Mutating an antibody Fv against a STAS domain protein

The target is a STAS domain-containing protein from Geobacter: MPEHADTTARIALSGNWSICCVTDRLSELTTHLGSLLAGREADASTSREICVRDVESIDASGCQLLAVFLRHLRRHGFAPTIVNQPEHVRSSMAMLGFDAELEGTGV

The starting Fv, with heavy (H:) and light (L:) chains each numbered sequentially and target residues left unprefixed, is: VH: EVQLVESGGGLVQPGGSLRLSCAASGFTSSIFEMHWVRQAPGKGLEWVAYILGNGALTSYADSVKGRFTISADTSKNTAYLQMNSLRAEDTAVYYCAREDLSLLLGIGFAYWGQGTLVTVSS VL: DIQMTQSPSSLSASVGDRVTITCRASQSIFFYTAWYQQKPGKAPKLLIYSASSLQSGVPSRFSGSGSGTDFTLTISSLQPEDFATYYCQQDDSLRRTFGQGTKVEIK

The predicted pose of the binder on its target:
């Protein structure tokens, strides 16, 4: 049974994160960011899991987009954690110099 | 069109107070946020303060912390900067500025007001 | 706070010249840098965001490059309207900091 689509604790990312598709991913992330910022309360929990289990492919453009999203979250006082990283996501982020963005990942 | 308009600048004595306003219009986002950035005469740009919503998150530069208070009335799309215990070094043009969140990769102040001059002099 | 050291502080150039301005961060800020142009009596104008992305409406003669700590703004062929002061900005933290500025003057 699927969970409620409108979650403030976990964000599930999926699909193709390569240059050909990054505009669609950007639109999806912008919607997630808008929802999180609209719900931001001074005393609310700031932990957010970013689940990347279903990310099919990722290149430099996708890595940059994900890194910018995490940074926007951190700048607004959230504590995002990337979870469920497939090997190809972990290796791509490391290869392209985004290691610091993966720091603090949970499993 | 997107506009940011500052008001409330003027001449004030050291130790005095002043309240600046920044009215935003033409934005379609349900998210309200605002930055204040100042520029002393002949000097560079200095970030001053930030607010999200009606104060869900605020942040201040060390140079103004404890003396300035940022606030907002999101129903009026307006941010305010209450400046207390003003000093000569607070003399500057004060800008409000805003990011374009529809461009997630577009980090940086895409929108600026025209600025309002604050002069702190006896 | 992250310091941004900008050089040169001023330069003189002729119309048609290639102009390069550099900015160095006191720590790695990945690609979280923006560049602004400011003319006397005017508010700053965003030129470049995320180190190399051109803001809408900005002429293609402006370009940005760099990552980590070293960043460059290039004007490929200087035009009369480009005589202004240029600022870099780190955008890695909520507490933004700007470079000291580079004044570009007509020779």
């Amino acid at each position: 049974m699927p969970e409620h689509a409108d979650t403030t604790a976990r964000i599930a990312l999926s699909g193709n994160w390569s240059i050909c598709c990054v505009t669609d991913r950007l639109s999806e992330l912008t919607t997630h960011l808008g929802s999180l910022l609209a719900g931001r309360e001074a005393d609310a929990s700031t932990s957010r899991e970013i689940c990347v289990r279903d990310v099919e492919s990722i290149d430099a453009s996708g890595c940059q987009l994900l890194a910018v999203f995490l940074r926007h979250l951190r700048r607004h006082g959230f504590a995002p954690t990337i979870v469920n990283q497939p090997e190809h996501v972990r290796s791509s982020m490391a290869m392209l110099g985004f290691d610091a963005e993966l720091e603090g990942t949970g499993v | 069109e997107v506009q940011l308009v500052e008001s409330g600048g003027g001449l004030v004595q050291p130790g005095g107070s002043l309240r600046l306003s920044c009215a935003a219009s033409g934005f379609t986002s349900s998210i309200f946020e605002m930055h204040w950035v100042r520029q002393a005469p002949g000097k560079g740009l200095e970030w001053v303060a930030y607010i999200l919503g009606n104060g869900a998150l605020t942040s201040y530069a060390d140079s103004v912390k404890g003396r300035f208070t940022i606030s907002a009335d999101t129903s009026k799309n307006t941010a305010y900067l209450q400046m207390n215990s003003l000093r000569a070094e607070d003399t500057a043009v004060y800008y409000c500025a805003r990011e374009d969140l529809s461009l997630l990769l577009g980090i940086g102040f895409a929108y600026w007001g025209q600025g309002t001059l604050v002069t702190v002099s006896s | 706070d992250i310091q941004m050291t900008q050089s040169p502080s001023s330069l003189s150039a002729s119309v048609g010249d290639r102009v390069t301005i550099t900015c160095r961060a006191s720590q790695s800020i990945f690609f979280y840098t923006a560049w602004y142009q400011q003319k006397p009596g005017k508010a700053p104008k965003l030129l470049i965001y995320s180190a190399s992305s051109l803001q809408s409406g900005v002429p293609s003669r402006f370009s940005g490059s760099g990552s980590g700590t070293d960043f460059t703004l290039t004007i490929s062929s200087l035009q009369p309207e480009d005589f202004a002061t240029y600022y870099c900005q780190q955008d890695d933290s909520l507490r933004r900091t700007f470079g000291q500025g580079t004044k570009v003057e007509i020779k």

All structures here come from models, and every effect on binding is predicted from them rather than measured.

We begin with H:L52K/H:E99Y. H:L52 in CDR-H2 lies against L37 and R40, while H:E99 in CDR-H3 forms a salt bridge with R75. The pair is predicted to be strongly deleterious, and no reliable pose emerges. Lysine may be repelled by R40, and tyrosine brings bulk and no charge to R75, but we cannot separate these effects.

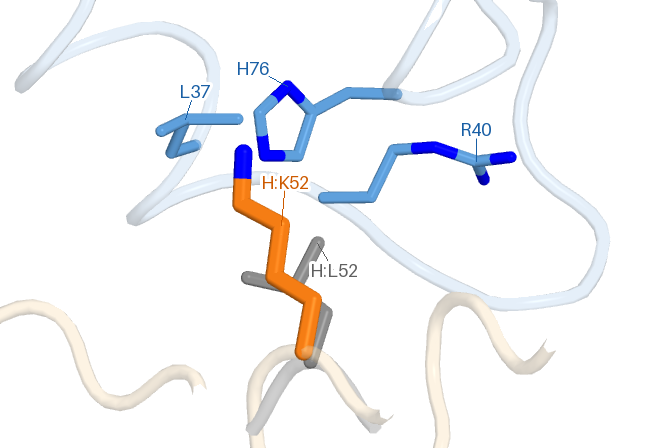
H:L52K is overlaid on the earlier pose near L37, R40 and H76, with the old side chain gray, the new one orange and the target's residues blue. Each close-up shows one of several predicted models, with close polar atoms joined by dashes; the discussion ignores those that don't recur across predictions.

H:I31F/H:E99R changes the same glutamate along with a CDR-H1 isoleucine that rests on the helical residues G34, L37 and A38. The calculation heavily disfavors it, again without a trustworthy pose. An arginine facing R75 is a plausible cause, though the phenylalanine could contribute. The starting design remains the current lead.

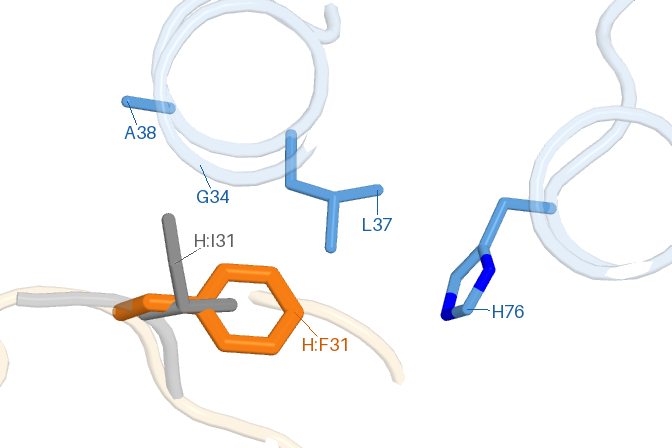
H:I31F is overlaid on the earlier pose beside G34, L37, A38 and H76.

H:L103N/H:I107V lies within CDR-H3, where H:L103 has no consistent target contact and H:I107 leans on H72 and R75. The predicted effect is positive, and this mutant becomes the current lead. H:N103 only grazes L26, and H:V107 grazes H72 and R75, but neighboring H:L104 now reaches L33. Smaller side chains may let the loop settle better, with the credit belonging to the pair.

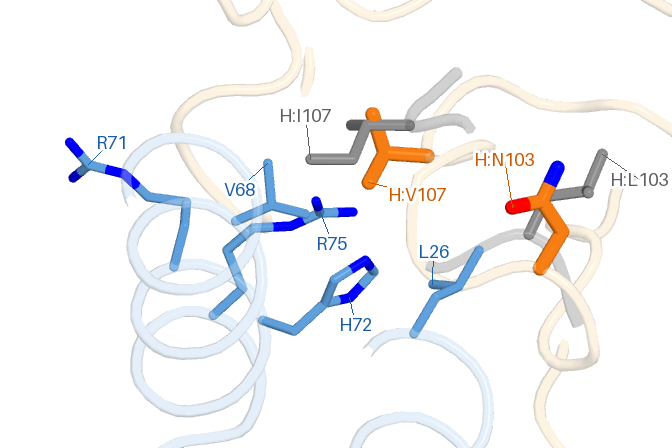
H:L103N and H:I107V are shown with L26, H72 and R75.

L:D92R reverses the charge of a CDR-L3 aspartate that, in the current lead, forms a salt bridge with R71. The modelled interaction gets weaker. The arginine lies instead against G106 and V107 at the target's C-terminus, and the hydrogen bond from H:E33 to H76 disappears. New contacts elsewhere apparently do not make up for putting a positive charge near R71.

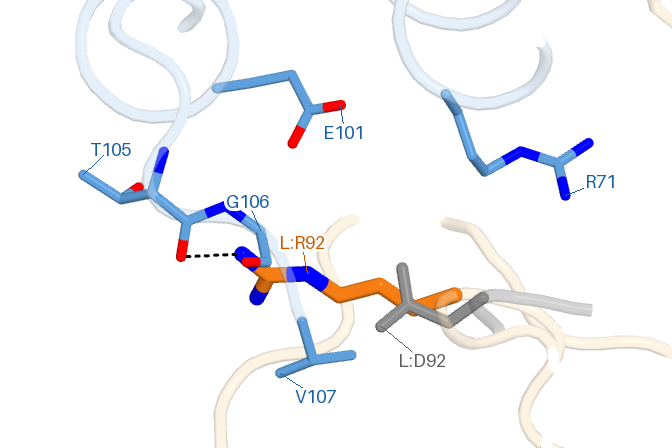
L:D92R is shown with R71, G106 and V107.

In H:L52D/L:Y32Q, the leucine being replaced covers L37 and R40, and the CDR-L1 tyrosine covers V68 and R71. This mutant is disfavored by the calculation. The aspartate only brushes R40, and the glutamine makes glancing contact with V68, H72 and R75. H:N54 gains a hydrogen bond to the R40 backbone, but H:L105 leaves V68. Lost nonpolar packing is a likely cost.

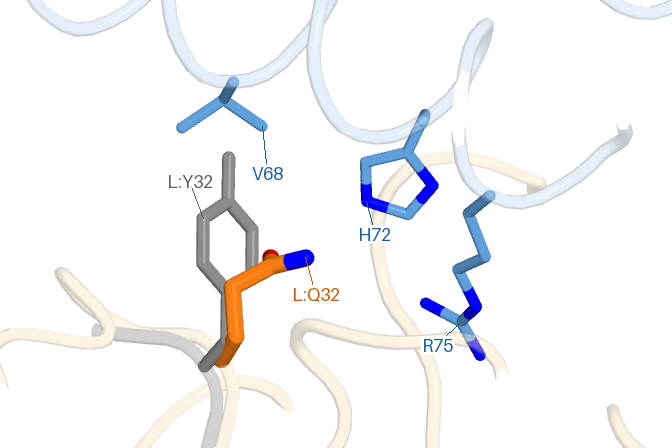
L:Y32Q is shown near V68, H72 and R75, with the old binder overlaid on the new pose.

L:D91G/L:D92Q replaces two CDR-L3 aspartates, the first in marginal contact with R75 and the second paired with R71. The predicted effect is strongly negative, with no dependable pose. The loop probably needs some negative charge opposite these arginines, although glycine may also loosen it.

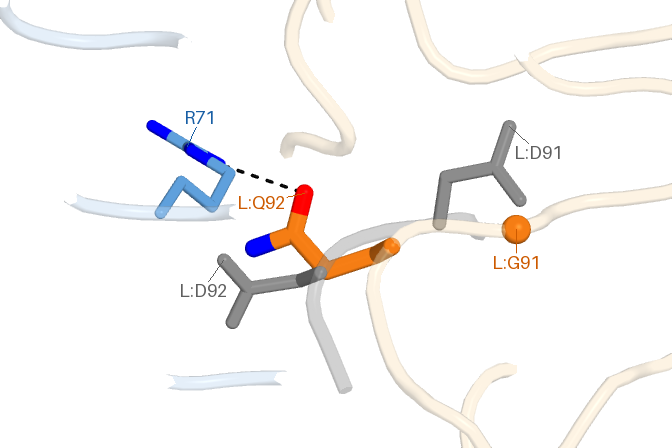
L:D91G and L:D92Q are shown with R71.

Next comes H:I31F alone. In the current lead, the isoleucine touches G34 and L37. The mutation is predicted to be beneficial and is carried forward. Phenylalanine covers A38 as well, and a broad ring plausibly suits the flat helix surface left by glycine and alanine. This suggests that H:E99R was the trouble in the earlier pair.

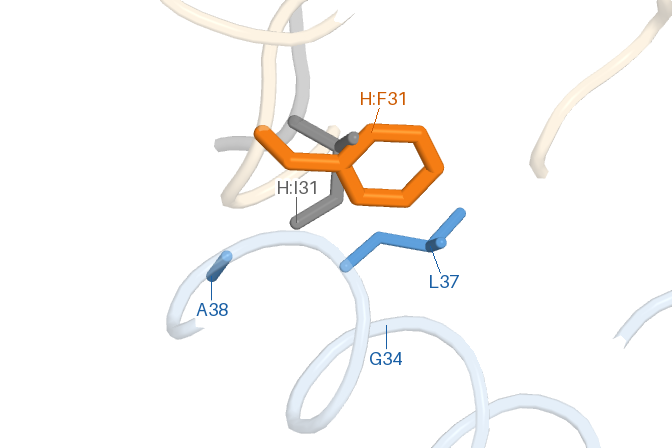
H:I31F is shown against G34, L37 and A38.

H:Y50H alters a CDR-H2 tyrosine that hydrogen-bonds to H76. The predicted effect is neutral, so the current lead stays. The shorter histidine scarcely reaches H76, while H:E33 rests against that residue and L:D91 forms a salt bridge with R75. The hydrogen bond seems replaceable.

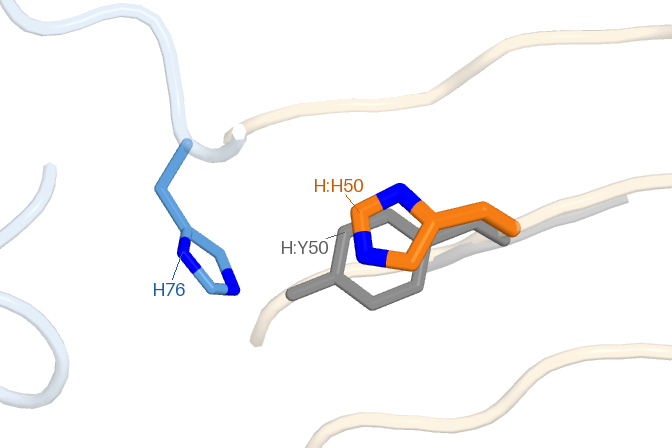
H:Y50H is shown beside H76.

H:V107A/L:F31V shrinks a valine that skims H72 and R75 and a CDR-L1 phenylalanine that sits on Q64 and V68. The modelled interaction is about as strong as before, and neither mutation is kept. Both new residues lack steady target contact. The backbone of H:L104 gains a hydrogen bond to T30, however, and L:D91 takes over the R71 salt bridge from L:D92, which may offset the lost packing.

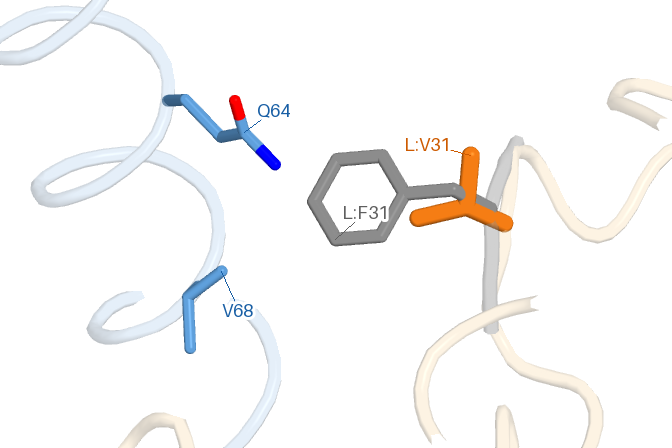
L:F31V is shown with Q64 and V68.

L:R96K concerns a CDR-L3 arginine close to the similarly charged R75. The calculation neither favors nor disfavors it, and the current lead stands. Lysine leaves a positive charge in the same place, so any repulsion presumably persists.

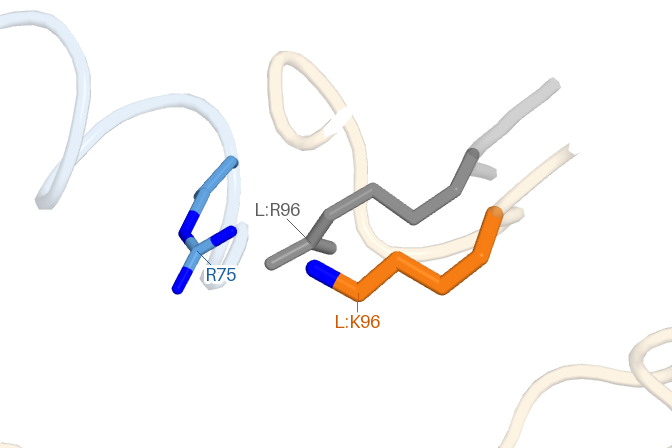
L:R96K is shown near R75.

H:S30A/L:F30H changes a CDR-H1 serine at the fringe of G34 and A38, and a CDR-L1 phenylalanine that contacts F98. It is predicted to be neutral and is not adopted. Alanine remains as peripheral as serine, while histidine hydrogen-bonds to R71. A polar contact may roughly compensate for the aromatic one.

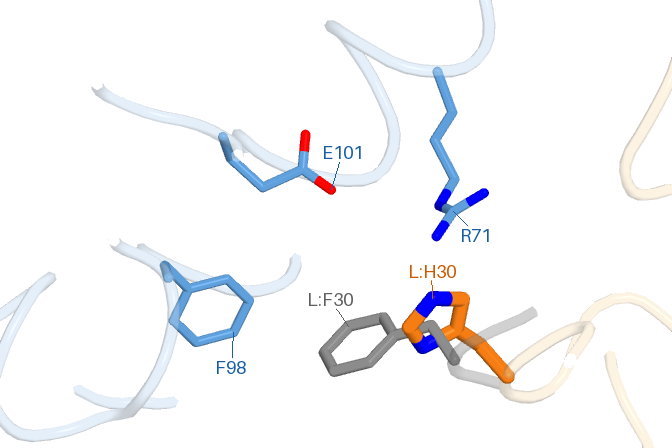
L:F30H is shown with R71, F98 and E101.

H:E99D shortens the acid that pairs with R75 by one methylene. The predicted effect is negligible, leaving the current lead in place. Yet aspartate makes no steady target contact, and H76 loses its hydrogen bonds to H:E33 and H:Y50. The contacts do not explain this tolerance. Perhaps a compact, acidic residue matters more here than the salt bridge itself.

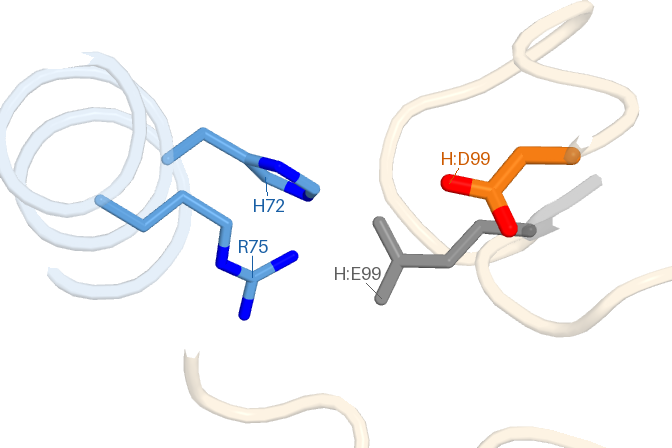
H:E99D is shown with H72 and R75.

H:L52F/L:Y32Q returns to the leucine on L37 and R40 and the tyrosine on V68 and R71. The modelled interaction gets much weaker. Phenylalanine keeps the leucine's partners, but H:F31 loses A38 and H:A56 loses R40, hinting at crowding. Glutamine hardly engages V68 or R71. Both mutants containing L:Y32Q fare poorly, although each also changes H:L52.

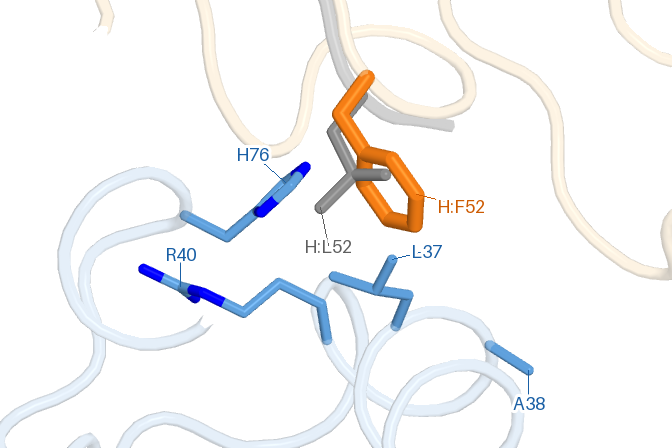
H:L52F is shown with L37, A38, R40 and H76.

In H:L57W/H:L104F, the CDR-H2 leucine touches H76. The CDR-H3 leucine nestles between helices among L26, L29, F69 and H72, with a hydrogen bond from its backbone to H72. The pair is strongly disfavored by the calculation. Tryptophan contacts H76 and G77 and hydrogen-bonds to the R75 backbone, but H:F104 gives up the leucine's partners for L65 and V68. The ring may not fit the pocket, though the tryptophan could also shift the binder.

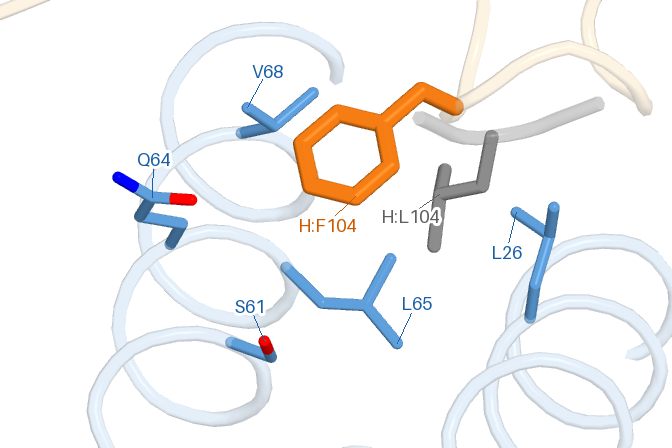
H:L104F is shown with L26, L65 and V68, with the old binder overlaid on the new pose.

H:F31I/L:F31L replaces the heavy-chain ring on G34, L37 and A38 and the light-chain ring on Q64 and V68. The predicted effect is negative. Isoleucine reaches the same residues as before, whereas leucine retains only a slight touch on Q64. Since H:I31F helped on its own, its reversal probably contributes, perhaps through closeness of fit rather than which residues are reached.

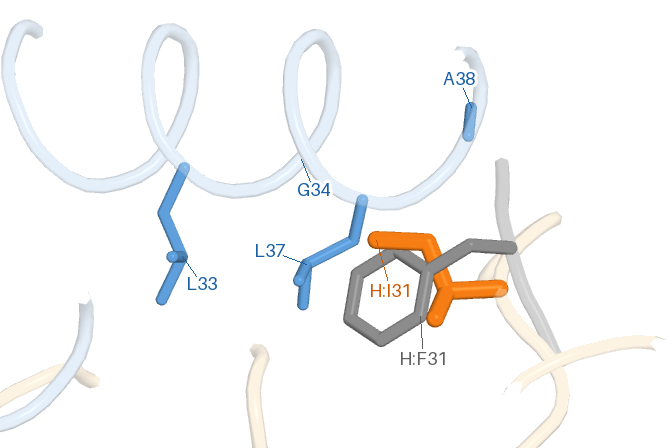
H:F31I is shown with L33, G34, L37 and A38.

H:L104I/L:Y32L changes the leucine in the pocket of L26, L29, F69 and H72, and the tyrosine over V68 and R71. The modelled interaction gets stronger, giving a new current lead. H:I104 keeps the old contacts, adds T30, L33, L65 and V68, and hydrogen-bonds through its backbone to both T30 and H72. L:L32 touches only R71, while L:F30 gains Q64 and A67. Isoleucine's branching seems to suit the pocket, but the smaller light-chain residue may also allow a closer approach.

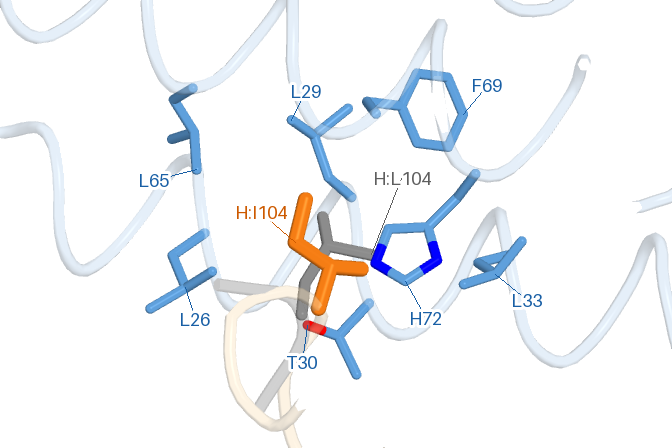
H:L104I is shown among L26, L29, T30, L33, L65, F69 and H72.

H:G53N adds a side chain at a CDR-H2 position with no regular target contact. It is predicted to be neutral and is not retained. Asparagine hydrogen-bonds to the L37 backbone, a gain possibly cancelled by the cost of shedding water.

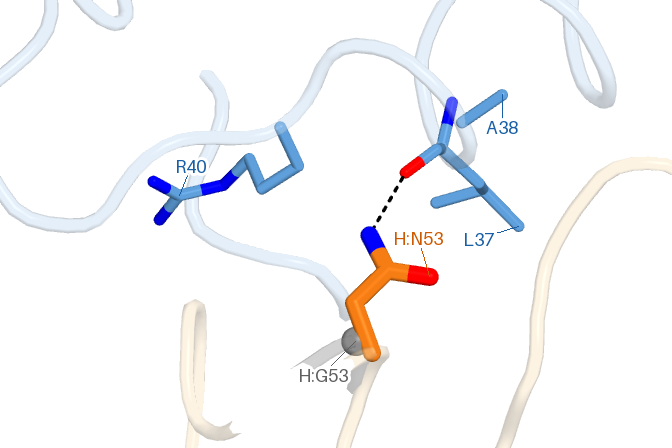
H:G53N is shown with L37, A38 and R40.

H:A56G/L:L32G removes a CDR-H2 methyl group resting on R40 and E41, and the CDR-L1 side chain against R71. The mutant is predicted to be highly deleterious, and the Fv adopts a different pose. H:G56 now just reaches T30, and L:G32 has no stable contact. Lost packing and greater loop flexibility may both play a part.

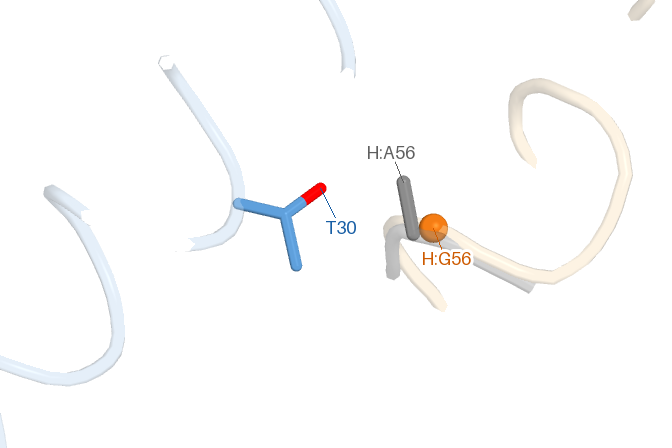
H:A56G is shown near T30, with the old binder overlaid on the new pose.

The best design overall carries H:I31F/H:L103N/H:L104I/H:I107V/L:Y32L. It has a confidently modelled interface and is predicted to bind far better than the starting Fv. Its sequence is: VH: EVQLVESGGGLVQPGGSLRLSCAASGFTSSFFEMHWVRQAPGKGLEWVAYILGNGALTSYADSVKGRFTISADTSKNTAYLQMNSLRAEDTAVYYCAREDLSNILGVGFAYWGQGTLVTVSS VL: DIQMTQSPSSLSASVGDRVTITCRASQSIFFLTAWYQQKPGKAPKLLIYSASSLQSGVPSRFSGSGSGTDFTLTISSLQPEDFATYYCQQDDSLRRTFGQGTKVEIK

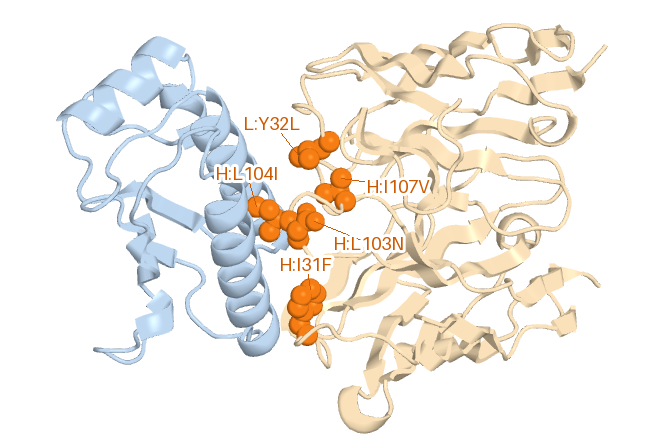
The final complex shows the target in pale blue and the binder in pale orange, with side chains that differ from the start as orange spheres.

For this target, the predictions favor a branched aliphatic residue at H:104, reaching between the helices toward L26, L29, L33 and F69, with H:L105 alongside on L26, L65 and V68. They favor phenylalanine at H:31 over G34, L37 and A38, and smaller residues at H:103 and H:107, tested together. Leucine at H:52 and L:32 also belongs to the best combination, although neither position was varied alone.

Opposite R71 and R75, the calculation prefers acidic residues at L:91, L:92 and H:99, even though individual salt bridges can move or lapse. Adding or losing a hydrogen bond at H:53 or H:50 makes little predicted difference. The main things to avoid are new positive charge facing the target's arginines and removal of both CDR-L3 aspartates. On the less certain evidence of paired mutations, the predictions also argue against aromatic rings at H:52 and H:104, and against glutamine or glycine at L:32.